The starting design was an antibody Fv whose loops lay across a ferredoxin from Enterococcaceae, with the heavy chain covering a largely hydrophobic patch and the light chain facing a group of acidic residues. Every statement about binding here rests on a prediction, since structures and outcomes alike were computed rather than measured.

Target: MKNCQIIPERCIACGICELVAPNIFEYDDEGIVRFVLEPNAQHQFIPTSEETAVLEAYRKCPVRAIVLDK

Starting design: VH: EVQLVQSGAEVKKPGESLKISCKGSGYDFASYWIAWVRQMPGKGLEWMGMILALADFARYSPSFQGQVTISADKSITTAYLQWSSLKASDTAMYYCARPLLRWTQELAYWGQGTLVTVSS VL: DIVMTQTPLSSPVTLGQPASISCRSSQSLVRGSRKNYLSWLQQRPGQPPRLLIYKASNRASGVPDRFSGSGAGTDFTLKISRVEAEDVGVYYCMQDLRVPNTFGGGTKVEIK

The predicted pose of the binder on its target:
Amino acid sequence: MKNCQIIPERCIACGICELVAPNIFEYDDEGIVRFVLEPNAQHQFIPTSEETAVLEAYRKCPVRAIVLDK
Amino acid sequence: EVQLVQSGAEVKKPGESLKISCKGSGYDFASYWIAWVRQMPGKGLEWMGMILALADFARYSPSFQGQVTISADKSITTAYLQWSSLKASDTAMYYCARPLLRWTQELAYWGQGTLVTVSS
Amino acid sequence: DIVMTQTPLSSPVTLGQPASISCRSSQSLVRGSRKNYLSWLQQRPGQPPRLLIYKASNRASGVPDRFSGSGAGTDFTLKISRVEAEDVGVYYCMQDLRVPNTFGGGTKVEIK
């Protein structure tokens, strides 16, 4: 289990987060990343089953809008 | 205006390599995905994969993983589809397409297509 | 992979009459924000595909209002209220919820 933070102010609407981790991330009507289950949150604990997908979103985000606890 | 212009038709023999191109214009090329779609003669559409040039990030359909390479060159606003060794079964029309929005995947803009014919 | 099944395979219609095309997905196409990740494409003879409908029911720019999309979840319909000669071609549904994106098998609309 990992704590994940998003930084919406950095998001450039690239589509990668939803593509890679669709159970965790989605985009609002302006293309800004948010959590699927808690759309207003900036932090969420990531279930073990989704950790690989979220790690990929973290690594591939060109603007570092995904932050993982470490 | 958004345009996708593809390279011209190709006639090839089995075993030859090929790289076809899709040049985008009228928009910020690097910020939008480009998808490749195959249409075999008389058949339907098949999604092959896509690339986001900004992140140099490609995804493939499992049916095409390892069969083709999708790449892009931001400096000349061009996406590519390439084969290292063509087969007769690669004979098809190949389209590139761009989504309506940067973060969505509905295919709103289409190239004119590149006909690839592979025969001995 | 999400399998998309279209019916009918061929739809011969009399000019001026309605046409209806069905698309069924093997998984729900709704996610989070209640958007249905389904689009409809038209391919006229000898031409590239053209986007008609996105997110199940939104008409793309320049698409006549005789085209309409409906449905949600796993069942979707494209309707043409009055078929015109220019509507001849093959129609495809496409899902863009999951990679790989997948198309239905196509429905040929033709004038009888």
């Amino acid at each position: 289990m990992k704590n994940c933070q998003i930084i919406p102010e950095r998001c450039i609407a690239c589509g990668i987060c939803e593509l890679v981790a669709p159970n965790i991330f989605e985009y609002d009507d302006e293309g800004i990343v948010r959590f699927v289950l808690e759309p207003n949150a900036q932090h969420q604990f990531i279930p073990t089953s989704e950790e690989t997908a979220v790690l990929e979103a973290y690594r591939k985000c060109p603007v570092r809008a995904i932050v993982l606890d470490k | 205006e958004v345009q996708l212009v593809q390279s011209g038709a190709e006639v090839k023999k089995p075993g030859e390599s090929l790289k076809i191109s899709c040049k985008g214009s009228g928009y910020d090329f690097a910020s939008y995905w480009i998808a490749w779609v195959r249409q075999m003669p008389g058949k339907g559409l098949e999604w092959m994969g896509m690339i986001l040039a900004l992140a140099d990030f490609a995804r493939y359909s499992p049916s095409f993983q390892g069969q083709v390479t999708i790449s892009a060159d931001k400096s000349i606003t061009t996406a590519y589809l390439q084969w290292s060794s063509l087969k007769a079964s690669d004979t098809a029309m190949y389209y590139c397409a761009r989504p309506l929005l940067r973060w969505t995947q509905e295919l709103a803009y289409w190239g004119q297509g590149t006909l690839v014919t592979v025969s001995s | 992979d999400i399998v998309m099944t279209q019916t009918p395979l061929s739809s011969p219609v009399t000019l001026g009459q309605p046409a209806s095309i069905s698309c069924r997905s093997s998984q729900s196409l709704v996610r989070g924000s209640r958007k249905n990740y389904l689009s409809w494409l038209q391919q006229r003879p000898g031409q590239p595909p053209r986007l008609l409908i996105y997110k199940a029911s939104n008409r793309a720019s320049g698409v006549p209002d005789r085209f309409s999309g409906s449905g949600a979840g796993t069942d979707f319909t494209l309707k043409i209220s009055r078929v015109e000669a220019e509507d001849v071609g093959v129609y495809y549904c496409m899902q863009d919820l999951r990679v790989p994106n997948t198309f239905g098998g196509g429905t040929k609309v033709e004038i009888k």

Residues are numbered sequentially along each chain, not by an antibody scheme. Heavy Trp33, Met50, Leu52 and Phe57, together with light Val99, gathered around the target's helical residues Ile16, Leu19 and Val20. In the third heavy loop, Arg102 and Trp103 met the region around target Ala13. Salt bridges joined heavy Arg59 to target Glu56, light Arg31 to target Glu18, and light Lys35 to target Asp29. This design was the first running best, and each candidate was built on the running best of the moment.

The first candidate carried heavy R59K, replacing the arginine paired with target Glu56. Against the running best, predicted binding was about equivalent, and the mutation was not kept. Lysine preserved the salt bridge and also touched target Leu19, suggesting that either positive side chain could serve.

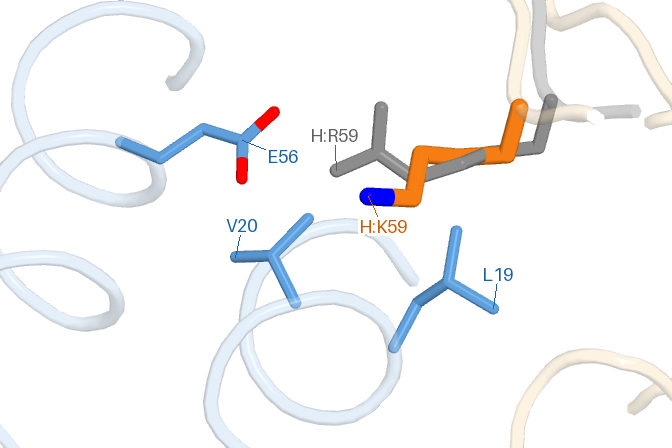
Heavy R59K with target Leu19, Val20 and Glu56, the old side chain in gray, the new one in orange and target residues in blue. Only one of the repeated predictions is pictured each time, with dashes for its possible hydrogen bonds; the text follows the consensus of the predictions, so the two can differ.

Light V99Y put an aromatic ring in place of a valine that rested on target Leu19. The complex was predicted to hold about as tightly as the running best, so valine stayed. Tyrosine met the same leucine and found no further partner for its extra bulk.

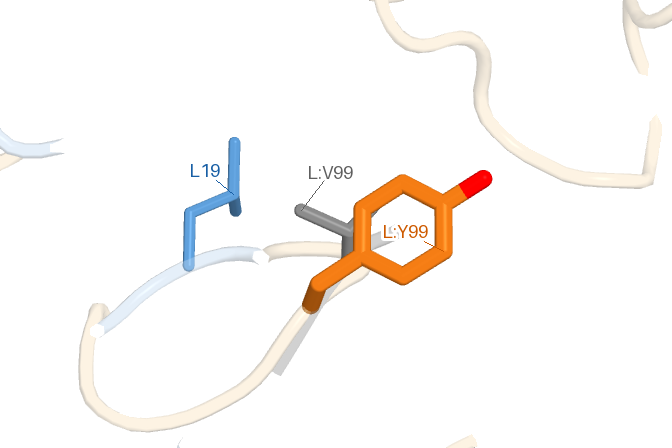
Light V99Y beside target Leu19.

Heavy A55D introduced a negative charge where alanine had only grazed target Ile16 and Lys60. The variant lost a great deal of predicted affinity and was set aside. It could not be placed reliably on the target, so no contacts explain the loss. Possibly, stripping water from a carboxylate beside the isoleucine cost more than the nearby lysine could repay.

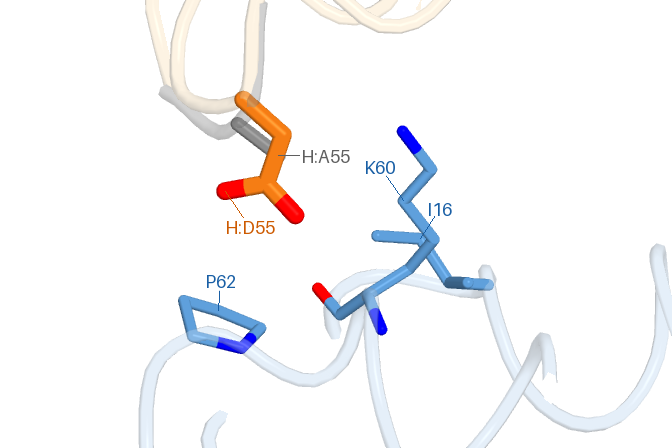
Heavy A55D with target Ile16, Lys60 and Pro62.

Light G32R added a long side chain to a glycine at the fringe of target Glu26 and Val36. Under this mutation, modelled binding was essentially unaffected, and glycine remained. Arginine lay against target Val36 and Leu37, while light Ser33 lost its backbone hydrogen bond to target Glu26. The gain and the loss may have cancelled.

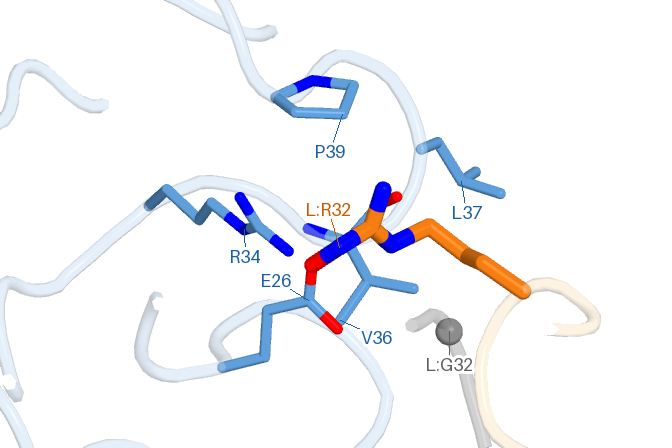
Light G32R with target Glu26, Val36 and Leu37.

Heavy W103L shrank the tryptophan that covered target Ala13, Tyr27, Glu30 and Gly31. Its predicted effect was to weaken binding, and it was dropped. Leucine no longer reached Glu30, and neighbouring heavy Arg102 lost its hold on target Ile12 and Ala13. The broad indole ring probably both filled this surface and steadied its own loop.

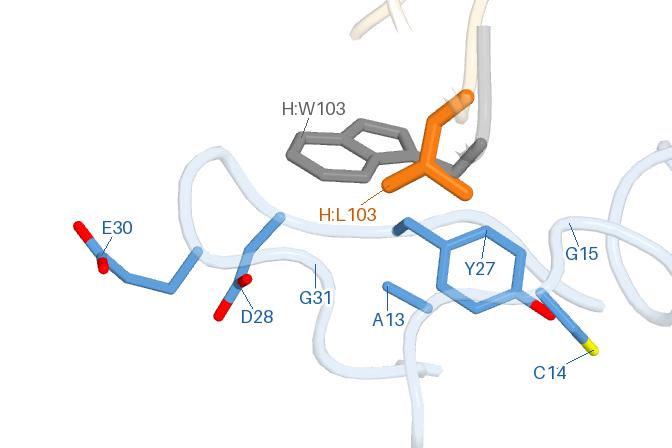
Heavy W103L with target Ala13, Tyr27, Glu30 and Gly31.

Heavy M50L exchanged a methionine lying against target Leu19 for a branched side chain. Predicted binding was better, and this candidate became the running best. Leucine kept that contact, heavy Phe57 now reached Leu19 too, and light Arg31 touched target Val36. A shorter, less flexible residue may have let the hydrophobic cluster settle more closely around the helix.

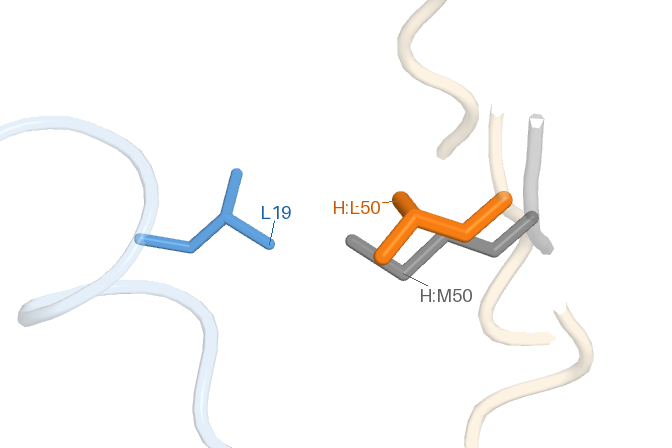
Heavy M50L beside target Leu19.

Heavy F57W enlarged the ring that spanned target Ile16, Leu19, Val20 and Lys60. The modelled complex bound less tightly than the running best, so phenylalanine stayed. Tryptophan touched the same residues, but heavy Leu52 lost contact with target Cys14, and heavy Arg59 traded its salt bridge to target Glu56 for contact with Leu19. The larger ring appeared to crowd its neighbours.

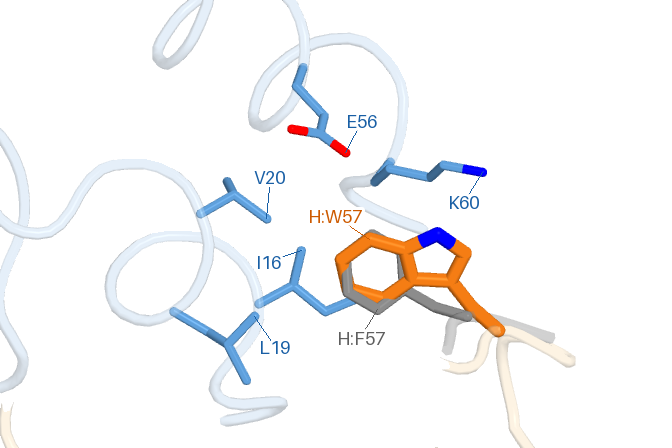
Heavy F57W with target Ile16, Leu19, Val20, Glu56 and Lys60.

Light R31H replaced an arginine that paired with target Glu18 and lay along Pro22 and Val36. The variant roughly kept its predicted affinity and was not carried forward. Histidine gave up the salt bridge but hydrogen-bonded to the backbone of target Pro22 and touched Asn23, which may have compensated.

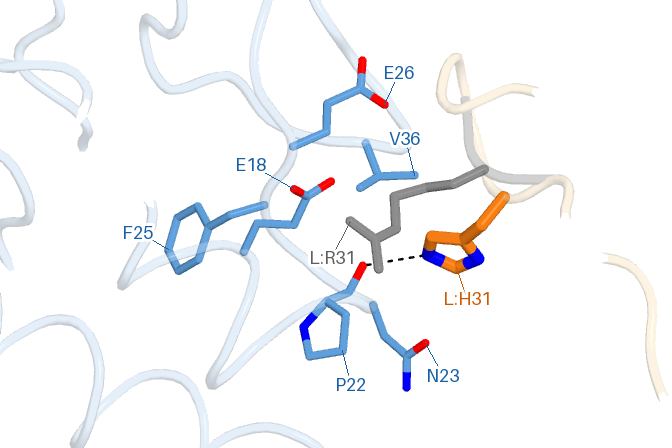
Light R31H with target Glu18, Pro22, Asn23 and Val36.

Heavy W103K placed a flexible, charged chain where tryptophan had met target Ala13, Tyr27, Glu30 and Gly31. With this mutation, computed binding was worse, and the running best stood. Lysine retained only Tyr27 and Gly31. Light Ser33 gained hydrogen bonds to target Glu26 and Arg34, but the links from heavy Arg102 to target Ile12 and from light Lys35 to target Asp29 disappeared. Positive charge seemed a poor substitute for a flat ring, even near acidic residues.

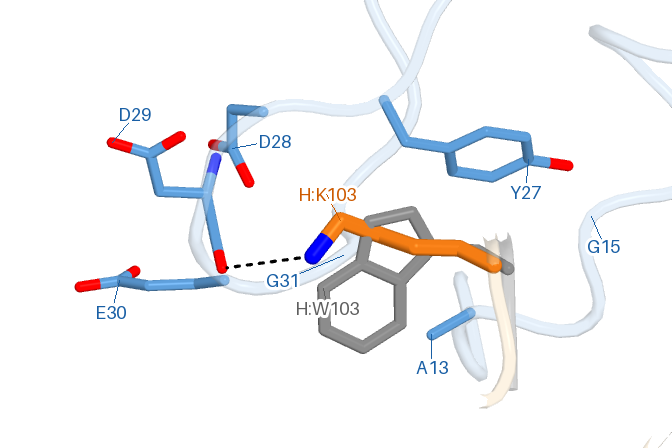
Heavy W103K with target Ala13, Tyr27, Asp29, Glu30 and Gly31.

Heavy R59K, again altering the partner of target Glu56, was next tried with heavy Leu50 in place. It left predicted binding about as it was, and arginine remained. Lysine once more made the salt bridge and touched target Leu19, while heavy Phe57 lost that leucine and light Lys35 lost target Asp29, with little apparent net cost.

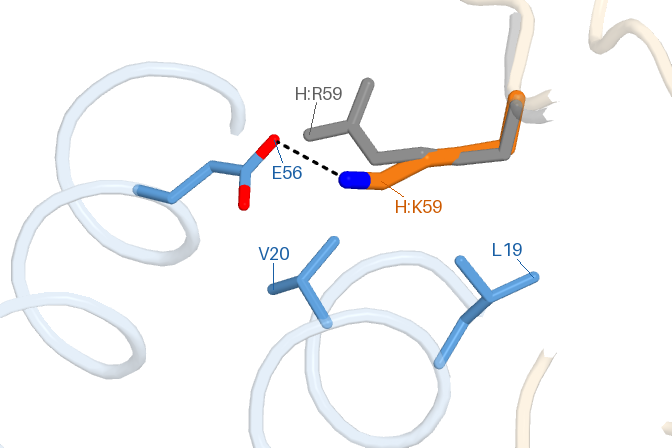
Heavy R59K with target Leu19, Val20 and Glu56.

Heavy A55R + R102N changed both the alanine near target Ile16 and Lys60 and the arginine bonded to the backbone of target Ile12. Compared with the running best, predicted binding was worse, and neither mutation was kept. Heavy Arg55 lay against target Ile16 and Pro62 and hydrogen-bonded to the backbone of Lys60, whereas heavy Asn102 only brushed the target loop from Ala13 to Gly15. Heavy Phe57 gained target Glu56 but left Ile16 and Leu19. The disturbed cluster, the lost backbone bond or both could have been responsible.

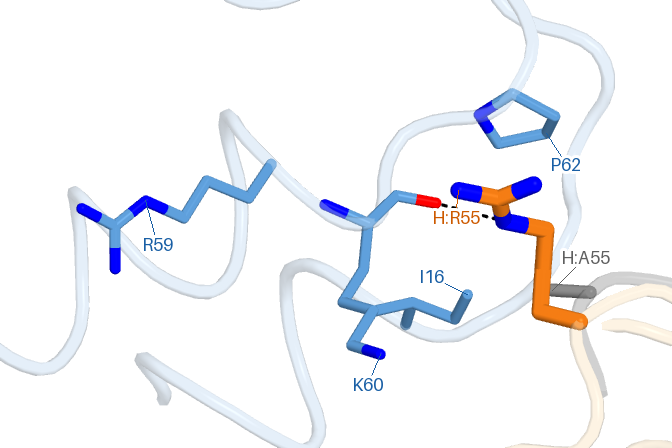
Heavy A55R with target Ile16, Lys60 and Pro62.

Heavy A58T + R102T altered an alanine with no steady target contact, along with the same arginine bonded to target Ile12. The complex was predicted to bind more tightly, and both mutations entered the running best. Heavy Thr102 hydrogen-bonded to the backbone of target Ala13, while heavy Thr58 still made no lasting contact. A short hydroxyl-bearing residue may suit this target loop, but an indirect effect of Thr58 was also possible, as neither mutation was tested alone.

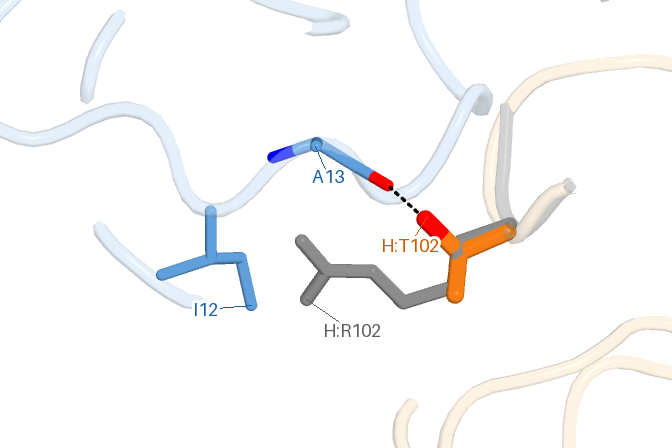
Heavy R102T with target Ile12 and Ala13.

Light R31K replaced the arginine that then formed a salt bridge with target Glu18, lay against Glu18 and Pro22, and bonded to the Pro22 backbone. The variant gained predicted affinity and became the running best. Lysine kept the salt bridge and hydrogen-bonded to the backbones of both target Pro22 and Phe25. Its compact ammonium group may have fitted better among these oxygens, although arginine had made the same bonds in the starting design, so the contacts explain the gain only partly.

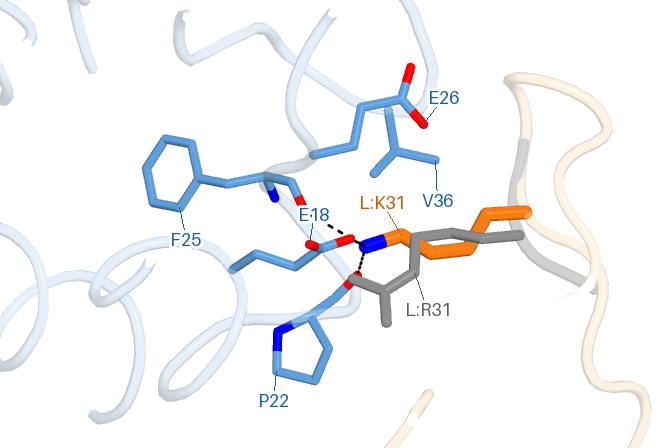
Light R31K with target Glu18, Pro22 and Phe25.

Heavy W103L + light G32D changed the tryptophan over target Ala13, Tyr27, Glu30 and Gly31 and the glycine that skimmed target Val36. Under this pair, modelled binding was far worse, and both were discarded. Leucine again missed Glu30, and aspartate rested on Val36. Light Ser33 and Tyr37 lost their hydrogen bonds to target Glu26 and Glu18, respectively. The earlier result with leucine suggested that it contributed, and a carboxylate near this acidic surface may have added to the loss.

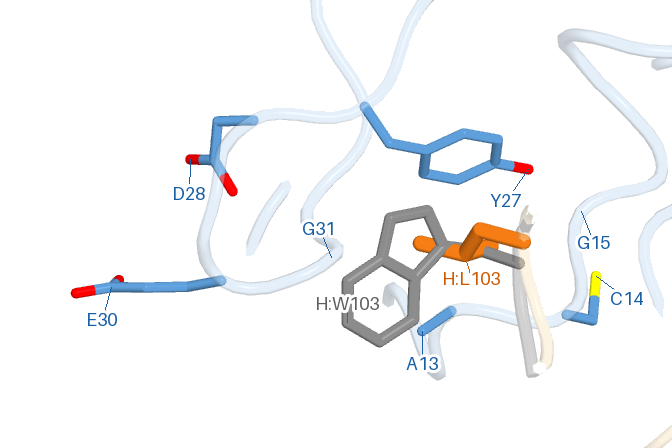
Heavy W103L with target Ala13, Tyr27, Glu30 and Gly31.

Heavy W103R offered a flat, charged guanidinium group to the same target surface of Ala13, Tyr27, Glu30 and Gly31. Its effect was to weaken predicted binding greatly, so tryptophan stayed. Arginine hydrogen-bonded to the backbone of target Asp29 and kept every contact except Glu30. Like leucine and lysine, it presumably lacked the indole's breadth, though the contacts do not account for so large a loss.

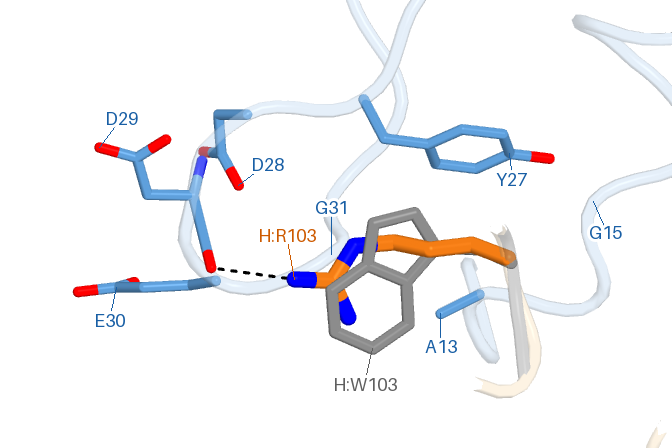
Heavy W103R with target Ala13, Tyr27, Asp29, Glu30 and Gly31.

Light L97H changed a leucine in the third light loop that scarcely reached target Pro22. Set against the running best, it was about equivalent in predicted binding and was not adopted. Histidine only grazed target Glu18. Light Tyr37 let go of that glutamate, but light Arg34 formed a salt bridge with it and hydrogen-bonded to target Tyr27, plausibly an even exchange.

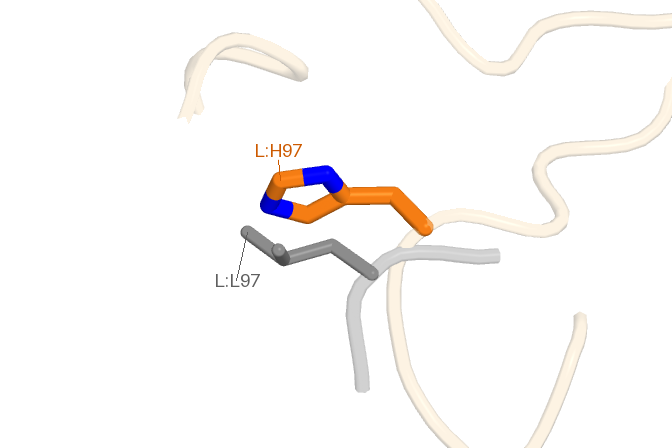
Light L97H, with no target residue near enough to be drawn.

Light L97P put proline in place of that same leucine at the edge of target Pro22. The complex was predicted to bind less tightly than the running best, and leucine remained. Proline hardly met target Glu18, which again passed from light Tyr37 to light Arg34, this time without the bond to target Tyr27. Since that handover had been tolerated with histidine, the missing bond or proline's constraint on the loop was a likelier cause.

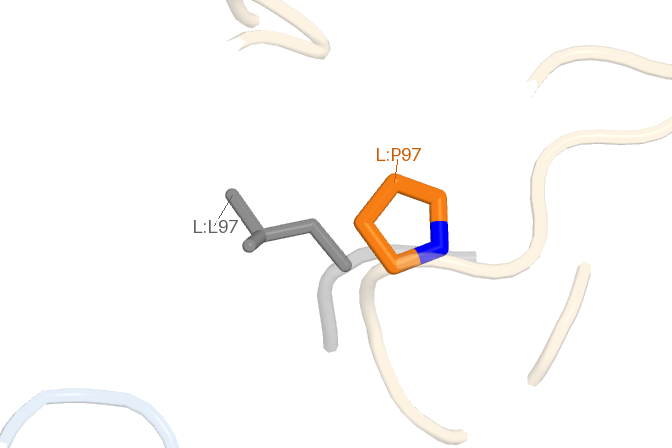
Light L97P, with no target residue near enough to be drawn.

The best design of the series combined heavy M50L + A58T + R102T with light R31K. Its predicted binding was far better than that of the start, and its interface was modelled with confidence.

Final design: VH: EVQLVQSGAEVKKPGESLKISCKGSGYDFASYWIAWVRQMPGKGLEWMGLILALADFTRYSPSFQGQVTISADKSITTAYLQWSSLKASDTAMYYCARPLLTWTQELAYWGQGTLVTVSS VL: DIVMTQTPLSSPVTLGQPASISCRSSQSLVKGSRKNYLSWLQQRPGQPPRLLIYKASNRASGVPDRFSGSGAGTDFTLKISRVEAEDVGVYYCMQDLRVPNTFGGGTKVEIK

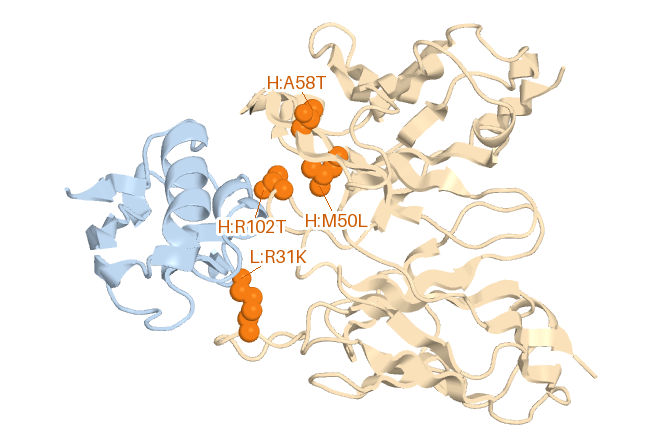
The whole final complex, with the target in pale blue, the binder in pale orange and side chains that differ from the start as orange spheres.

Against this ferredoxin, the predictions favored a closely fitted hydrophobic cluster around target Ile16, Leu19 and Val20, supplied by heavy Trp33, Leu50, Leu52 and Phe57 and light Val99. Leucine was preferred to methionine at heavy position 50, and phenylalanine to tryptophan at 57. Heavy position 103 called for tryptophan's broad ring, which outranked every replacement tried. Beside it, heavy Thr102 bonded to the target backbone, though it was favored only as tested, together with heavy Thr58.

The target's acidic residues were met by positive or hydrogen-bonding partners: lysine at light position 31 and light Tyr37 for Glu18, light Ser33 for Glu26, light Lys35 for Asp29, and arginine or lysine at heavy position 59 for Glu56. Extra bulk at light positions 32 and 99 brought no predicted benefit. The predictions argued against aspartate at heavy position 55 and proline at light position 97, and, less certainly because they were tried only in pairs, against heavy Arg55, heavy Asn102 and light Asp32.